# Designing a nanobody against Clostridium ribose 5-phosphate isomerase

The target is ribose 5-phosphate isomerase from Clostridium.

Target sequence: MYNADKYKKIIDIICSIKGIDENELCKILKDKDLKYLLFLFLKKYKCDNLERISRDFFINNKKVVNYNFRKAQEKLLINSQFREIYFEIEKEIEK

Starting nanobody, numbered sequentially along its chain: QVQLQESGGGLVQAGGSLRLSCAASGNISSSYPMGWYRQAPGKEREFVAAILWDGGPLYADSVKGRFTISRDNAKNTVYLQMNSLKPEDTAVYYCASVMAGYWGQGTQVTVSS

Modelled complex:
């Protein structure tokens, strides 16, 4: 299920964490934790459409998306501080 | 709402085996990992094992090679087969879907020497 409004909201919230401008979205990929949060929330809200991701982040390979989602899940499971950040952002998304 | 119900805990001799089960009473997205944590008295809760989004397992180093996690999607149940148990494995074991925010009540595993 696709949710265009949720996609933009996720991007905006993640950008606000590090003051990333909307014209500089690729900076998210340079921060491992932001990248992992991005993939976790895009998958959670079913906004992980490859066409959109490739347009905004220049990732044209579903294997790259799947790899990063796996690594993000590994960190979420093991790192309690990362997990706390995840839930704080989830609250912002659900507002 | 989802409830997670653990079973299979108990008392076992060192070197023995136990199989824990965790049944989920509702829909949890297949994209969310499911797994196990444990907490010994006076210690922090620690990760044990999980089945990830792609169906692959992830294990803590302390249990790798001794524990096996598996899932029965038809029964909405996750299993933890624990072999070669050690006294250090003594803990309350919690089933969790941490990405969805659900935790079970825990089942006690006690390994005697």
């Amino acid at each position: 299920m696709y949710n265009a409004d949720k996609y933009k909201k996720i991007i905006d919230i993640i950008c606000s964490i590090k003051g990333i401008d909307e014209n500089e979205l690729c900076k998210i990929l340079k921060d491992k934790d932001l990248k992992y949060l991005l993939f976790l929330f895009l998958k959670k809200y079913k906004c992980d459409n490859l066409e959109r991701i490739s347009r905004d982040f220049f990732i044209n390979n579903k294997k790259v998306v799947n790899y990063n989602f796996r690594k993000a899940q590994e960190k979420l499971l093991i790192n309690s501080q990362f997990r706390e950040i995840y839930f704080e952002i989830e609250k912002e998304i659900e507002k | 709402q989802v409830q997670l119900q653990e079973s299979g805990g108990g008392l076992v001799q060192a070197g023995g085996s136990l199989r824990l089960s965790c049944a989920a009473s509702g829909n949890i997205s297949s994209s969310y990992p499911m797994g196990w944590y444990r907490q010994a008295p006076g210690k922090e809760r620690e990760f044990v094992a999980a089945i990830l989004w792609d169906g692959g397992p992830l294990y803590a180093d302390s249990v790798k090679g001794r524990f096996t996690i598996s899932r029965d999607n038809a029964k909405n149940t996750v299993y933890l087969q624990m072999n070669s148990l050690k006294p250090e494995d003594t803990a309350v074991y919690y089933c969790a879907s941490v990405m969805a925010g659900y935790w079970g009540q825990g089942t006690q595993v006690t390994v005697s020497s």

All structures and binding effects here are predicted by computation, not measured.

## Design 1

Q: What does Y32->F + G101->N do for the starting nanobody?

A: Predicted affinity increases, making this the running best. In CDR1, F32 stays against target K44 but loses tyrosine's hydrogen bond to it. In CDR3, N101 rests on target F87, which glycine only grazed. That added packing may be the benefit, though neither replacement is tested alone.

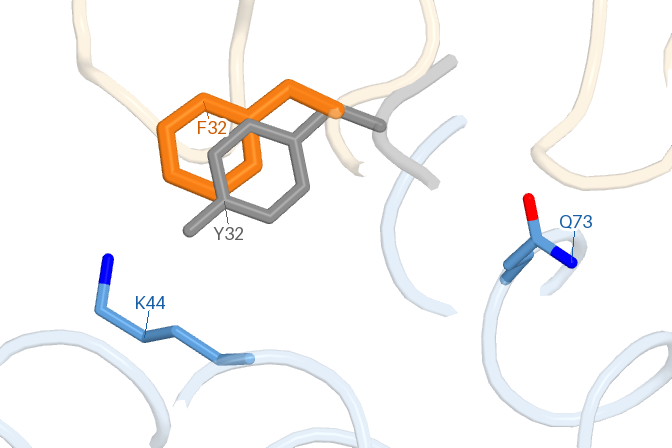
Y32->F beside target K44 and Q73, with the old side chain gray, the new one orange and target residues blue. Throughout, dashed lines are the polar contacts of just the one model drawn; only those that persist from model to model count as bonds in the text.

## Design 2

Q: How does A50->D + V98->T fare?

A: Computed binding goes down sharply. D50 in CDR2 still meets target L77, while T98 in CDR3 trades valine's packing against target L77 and R83 for faint contact with L77 and F87. Binder P33 also loses its packing. Both replacements bring polar groups near a leucine, probably a poor match.

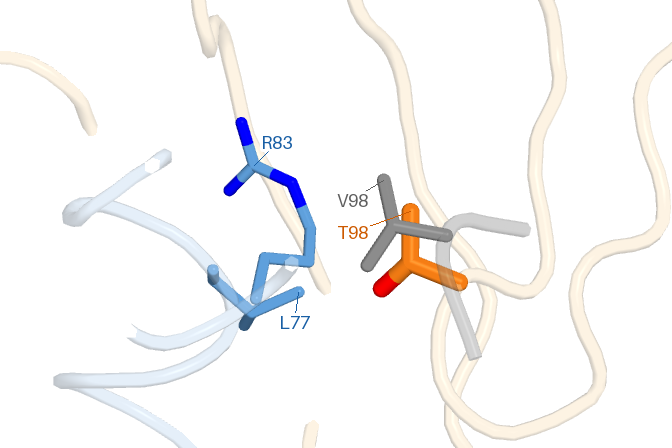
V98->T with target L77 and R83.

## Design 3

Q: What happens with the larger side chains of L58->W + V98->F?

A: The design is far inferior by the score. In CDR2, W58 extends leucine's contact with target E74 to L77 and I78. However, F98 keeps target L77 while losing R83, and binder P33 leaves L77. The rings may crowd this patch.

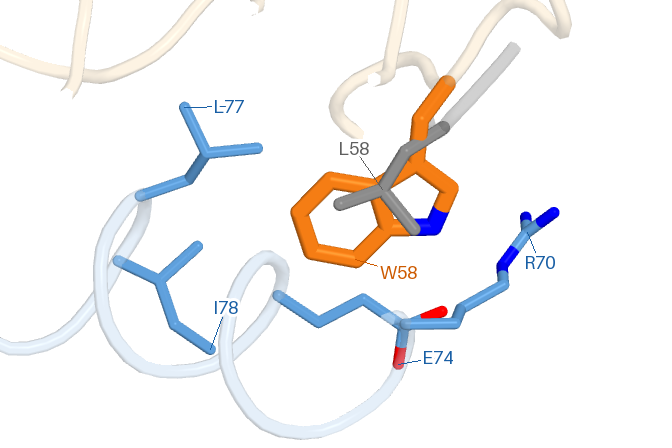
L58->W among target R70, E74, L77 and I78.

## Design 4

Q: Where does A50->M + N101->P lead?

A: Predicted affinity decreases greatly. The old residues lay against target L77 and F87, respectively, but this variant cannot be placed reliably on the target, so contacts cannot explain the result.

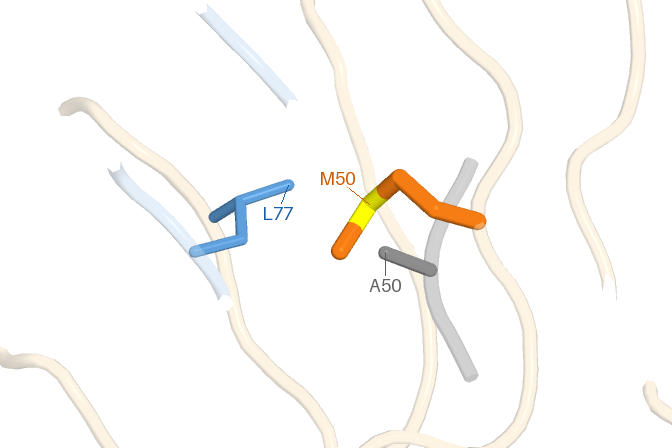
A50->M near target L77.

## Design 5

Q: What is the effect of M34->F + G56->R?

A: Computed binding goes up, and both replacements join the running best. Position 34 in CDR1 makes no lasting target contact before or after. R56 in CDR2 brushes target R70, where glycine had no stable contact, and framework residue Y37 gains packing against target R83. The benefit may be indirect, through how the nanobody sits.

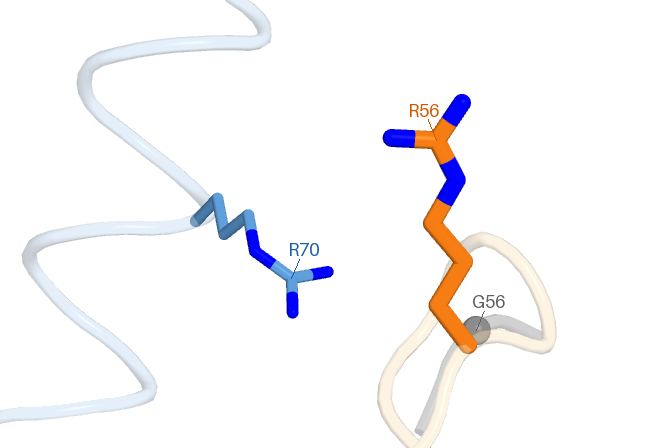
G56->R beside target R70.

## Design 6

Q: How does R56->F + L58->P compare with the running best?

A: It is inferior by the score. F56 sits more fully against target R70, but P58 gives up leucine's contacts with target E74 and I78 and merely skims L77. Binder S31 and Y37 lose hydrogen bonds to target Q73 and R83, respectively. New packing by binder L52 and W53 apparently cannot compensate.

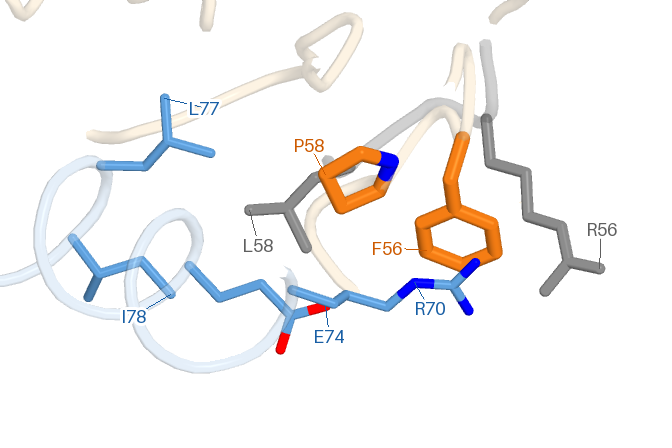
R56->F + L58->P with target R70, E74, L77 and I78.

## Design 7

Q: What does A50->P do on its own?

A: Predicted affinity decreases steeply. Proline touches target L77 as alanine did, and binder L52 gains contacts, but CDR1 suffers: S31 loses its hydrogen bond to target Q73, F32 leaves target K44, and P33 leaves Q73. Proline's constrained backbone may disturb the support for these loops.

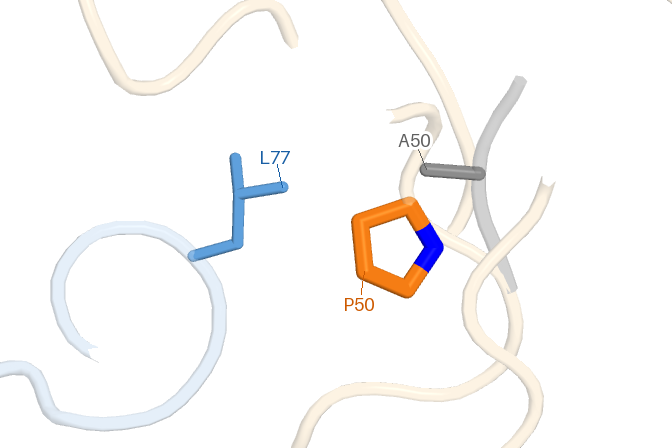
A50->P near target L77, with the old binder overlaid on the new pose.

## Design 8

Q: What if F32->Y + N101->G restores two starting residues?

A: Computed binding goes down. Either ring at position 32 lies against target K44, but G101 lets go of target F87, and binder V98 loses target L77. This echoes design 1 and suggests that reaching F87 matters, although the two replacements again come together.

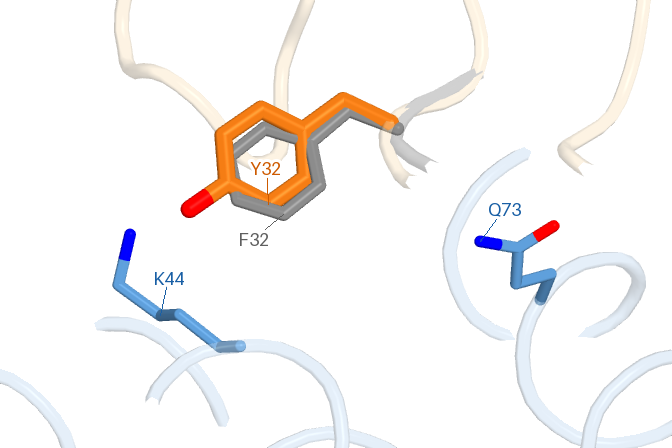
F32->Y beside target K44 and Q73.

## Design 9

Q: How does the interface respond to S31->D in CDR1?

A: Predicted affinity is essentially unchanged, so the running best keeps serine. Both residues touch target K43 and make a backbone hydrogen bond to target Q73. Aspartate can pair with lysine, but no salt bridge appears here.

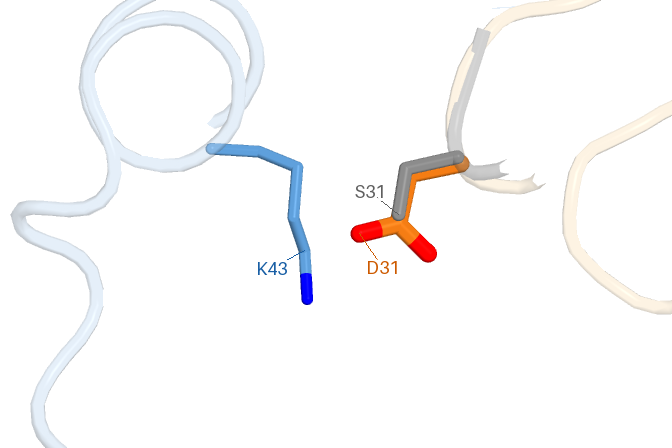
S31->D next to target K43.

## Design 10

Q: What comes of P33->W + L52->Y?

A: Computed binding goes down a long way. W33 in CDR1 keeps proline's contacts with target Q73 and L77 and adds a hydrogen bond to Q73. Y52 in CDR2 loses leucine's packing against target R70 and hardly reaches Q73. The nanobody shifts, and its S31, F32 and Y37 each lose an interaction, suggesting too much combined bulk.

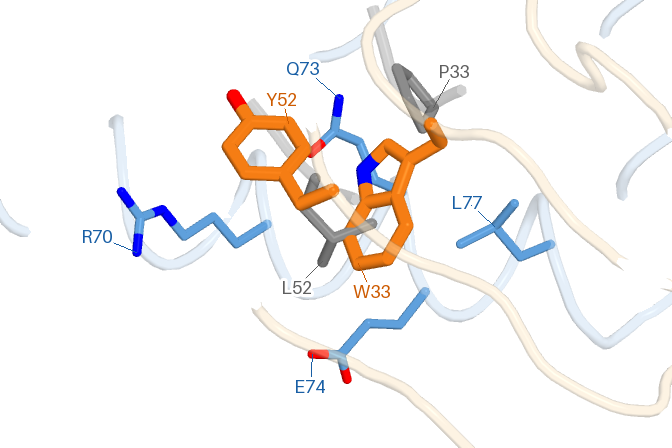
P33->W + L52->Y among target R70, Q73, E74 and L77.

## Design 11

Q: What about P33->V alone?

A: By the score, it is inferior. Valine retains proline's contact with target L77 but not Q73. The hydrogen bonds from binder S31 to target Q73 and from binder Y37 to target R83 also disappear, so the branched side chain may unsettle the wider fit.

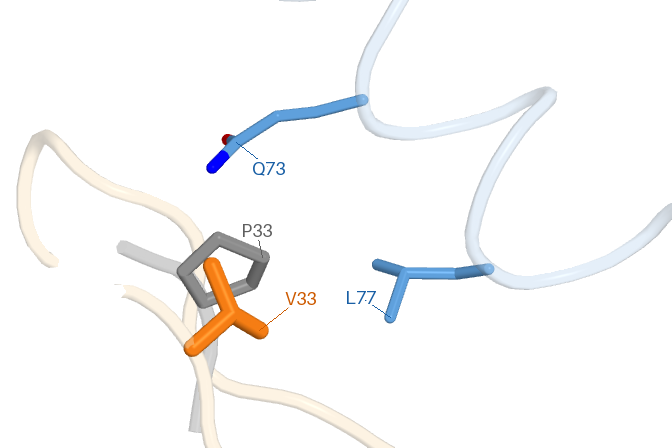
P33->V with target Q73 and L77.

## Design 12

Q: How does S31->Y + D54->W turn out?

A: Predicted affinity decreases. Y31 moves its packing from target K43 to F69 and keeps the backbone hydrogen bond. In CDR2, W54 leans on target R70 but cannot replace aspartate's salt bridge, while neighboring W53 loses its hold on target Q73. The missing charge pair is one plausible cause.

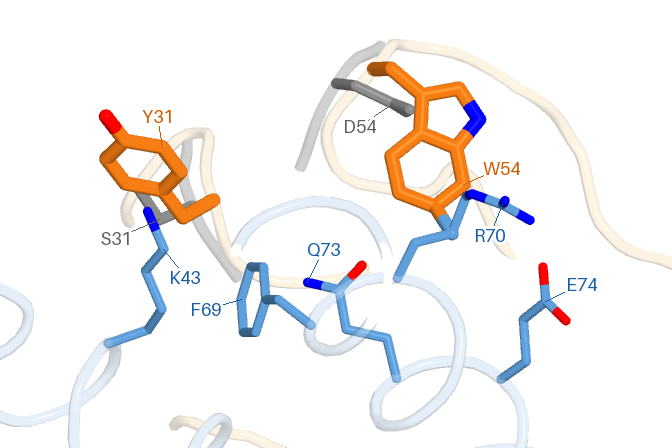
S31->Y + D54->W with target K43, F69, R70, Q73 and E74.

## Design 13

Q: What happens when P33->D puts a charge in CDR1?

A: The design is superior by the score and becomes the running best. D33 keeps target L77 but leaves Q73, which binder L52 picks up. Binder F47 loses target I78, and binder A50 loses L77. The contacts do not readily explain the gain: valine here also kept only L77, and D33 forms no salt bridge with the target.

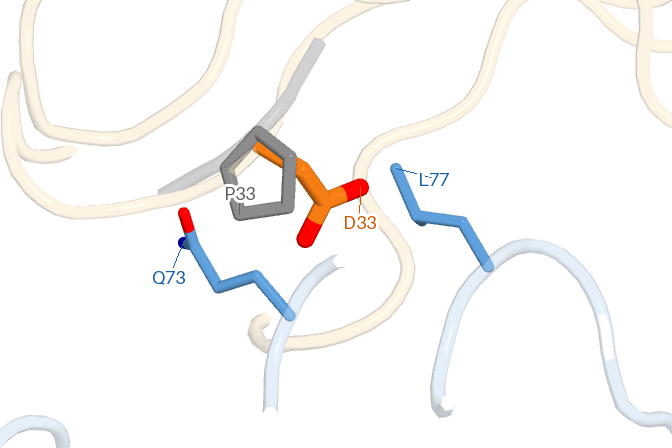
P33->D with target Q73 and L77.

## Design 14

Q: What does P57->N + V98->L change?

A: Computed binding goes down. N57 in CDR2 loses the backbone hydrogen bond to target R70. L98 retains target L76, L77 and R83 but misses F87, and binder Y37 loses its hydrogen bonds to L77 and R83. Proline's rigidity, valine's compact shape or both may matter.

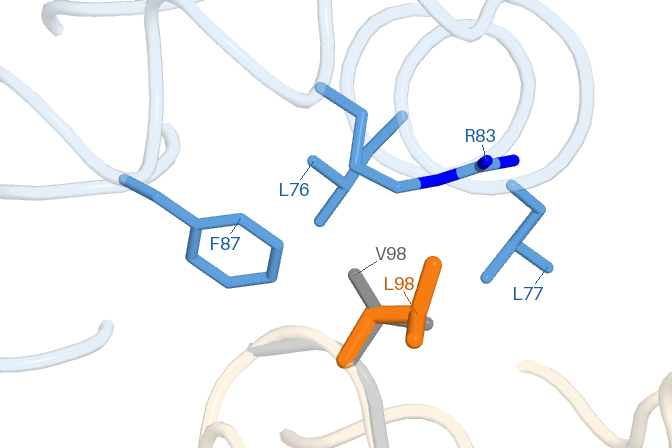
V98->L among target L76, L77, R83 and F87.

## Design 15

Q: What follows from L58->G?

A: Predicted affinity decreases substantially. Leucine's packing against target E74 gives way to a glancing contact with L77. The nanobody moves, gaining a salt bridge from its E44 to target K91 but losing the contacts of its S31 and F32. Leucine seems to help hold the binder's orientation.

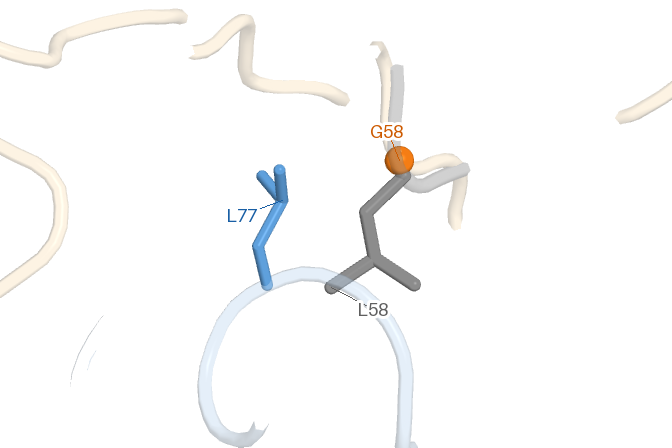
L58->G near target L77, with the old binder overlaid on the new pose.

## Design 16

Q: How does D33->G + W53->D perform?

A: It is far inferior by the score. G33 no longer holds target L77. Binder W53 covered target N66, F69, R70 and Q73, whereas D53 only grazes Q73. Losing that broad aromatic surface is a likely cause, though glycine may contribute.

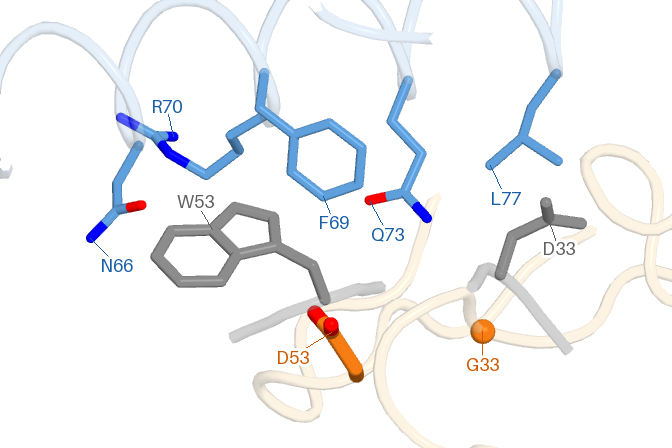
D33->G + W53->D with target N66, F69, R70, Q73 and L77.

## What this target wants

The overall best is design 13, carrying Y32->F + P33->D + M34->F + G56->R + G101->N. Its predicted affinity is far above that of the starting nanobody, and its interface is modelled with confidence.

Final sequence: QVQLQESGGGLVQAGGSLRLSCAASGNISSSFDFGWYRQAPGKEREFVAAILWDGRPLYADSVKGRFTISRDNAKNTVYLQMNSLKPEDTAVYYCASVMANYWGQGTQVTVSS

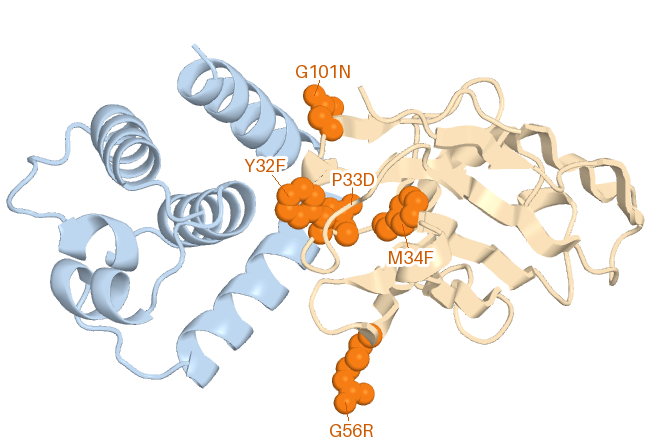
The final complex, with the target pale blue, the binder pale orange and side chains that differ from the start as orange spheres.

The predictions favor a close, mostly hydrophobic fit around the target's helical patch at L76, L77 and F87. Binder F47, L52 and compact V98 surround L77, while Y37 hydrogen bonds to its backbone and to target R83. In CDR3, the long, flexible M99 spans target L40, K44, F69 and Q73, and N101 reaches F87.

In CDR2, the favored arrangement has a broad aromatic at 53, an acid at 54 to pair with target R70, proline at 57 with its backbone bonded to that arginine, and leucine at 58 against target E74. In CDR1, serine and aspartate do about equally well at 31, while aspartate leads at 33 for unclear reasons. Binder F32 with N101, and F34 with R56, are supported only as pairs.

The predictions disfavor proline at binder position 50, valine at 33 and glycine at 58. Evidence from paired replacements also argues for keeping A50 and V98 small and nonpolar, and against adding several bulky rings at once, since a new local contact often comes with losses elsewhere in the interface.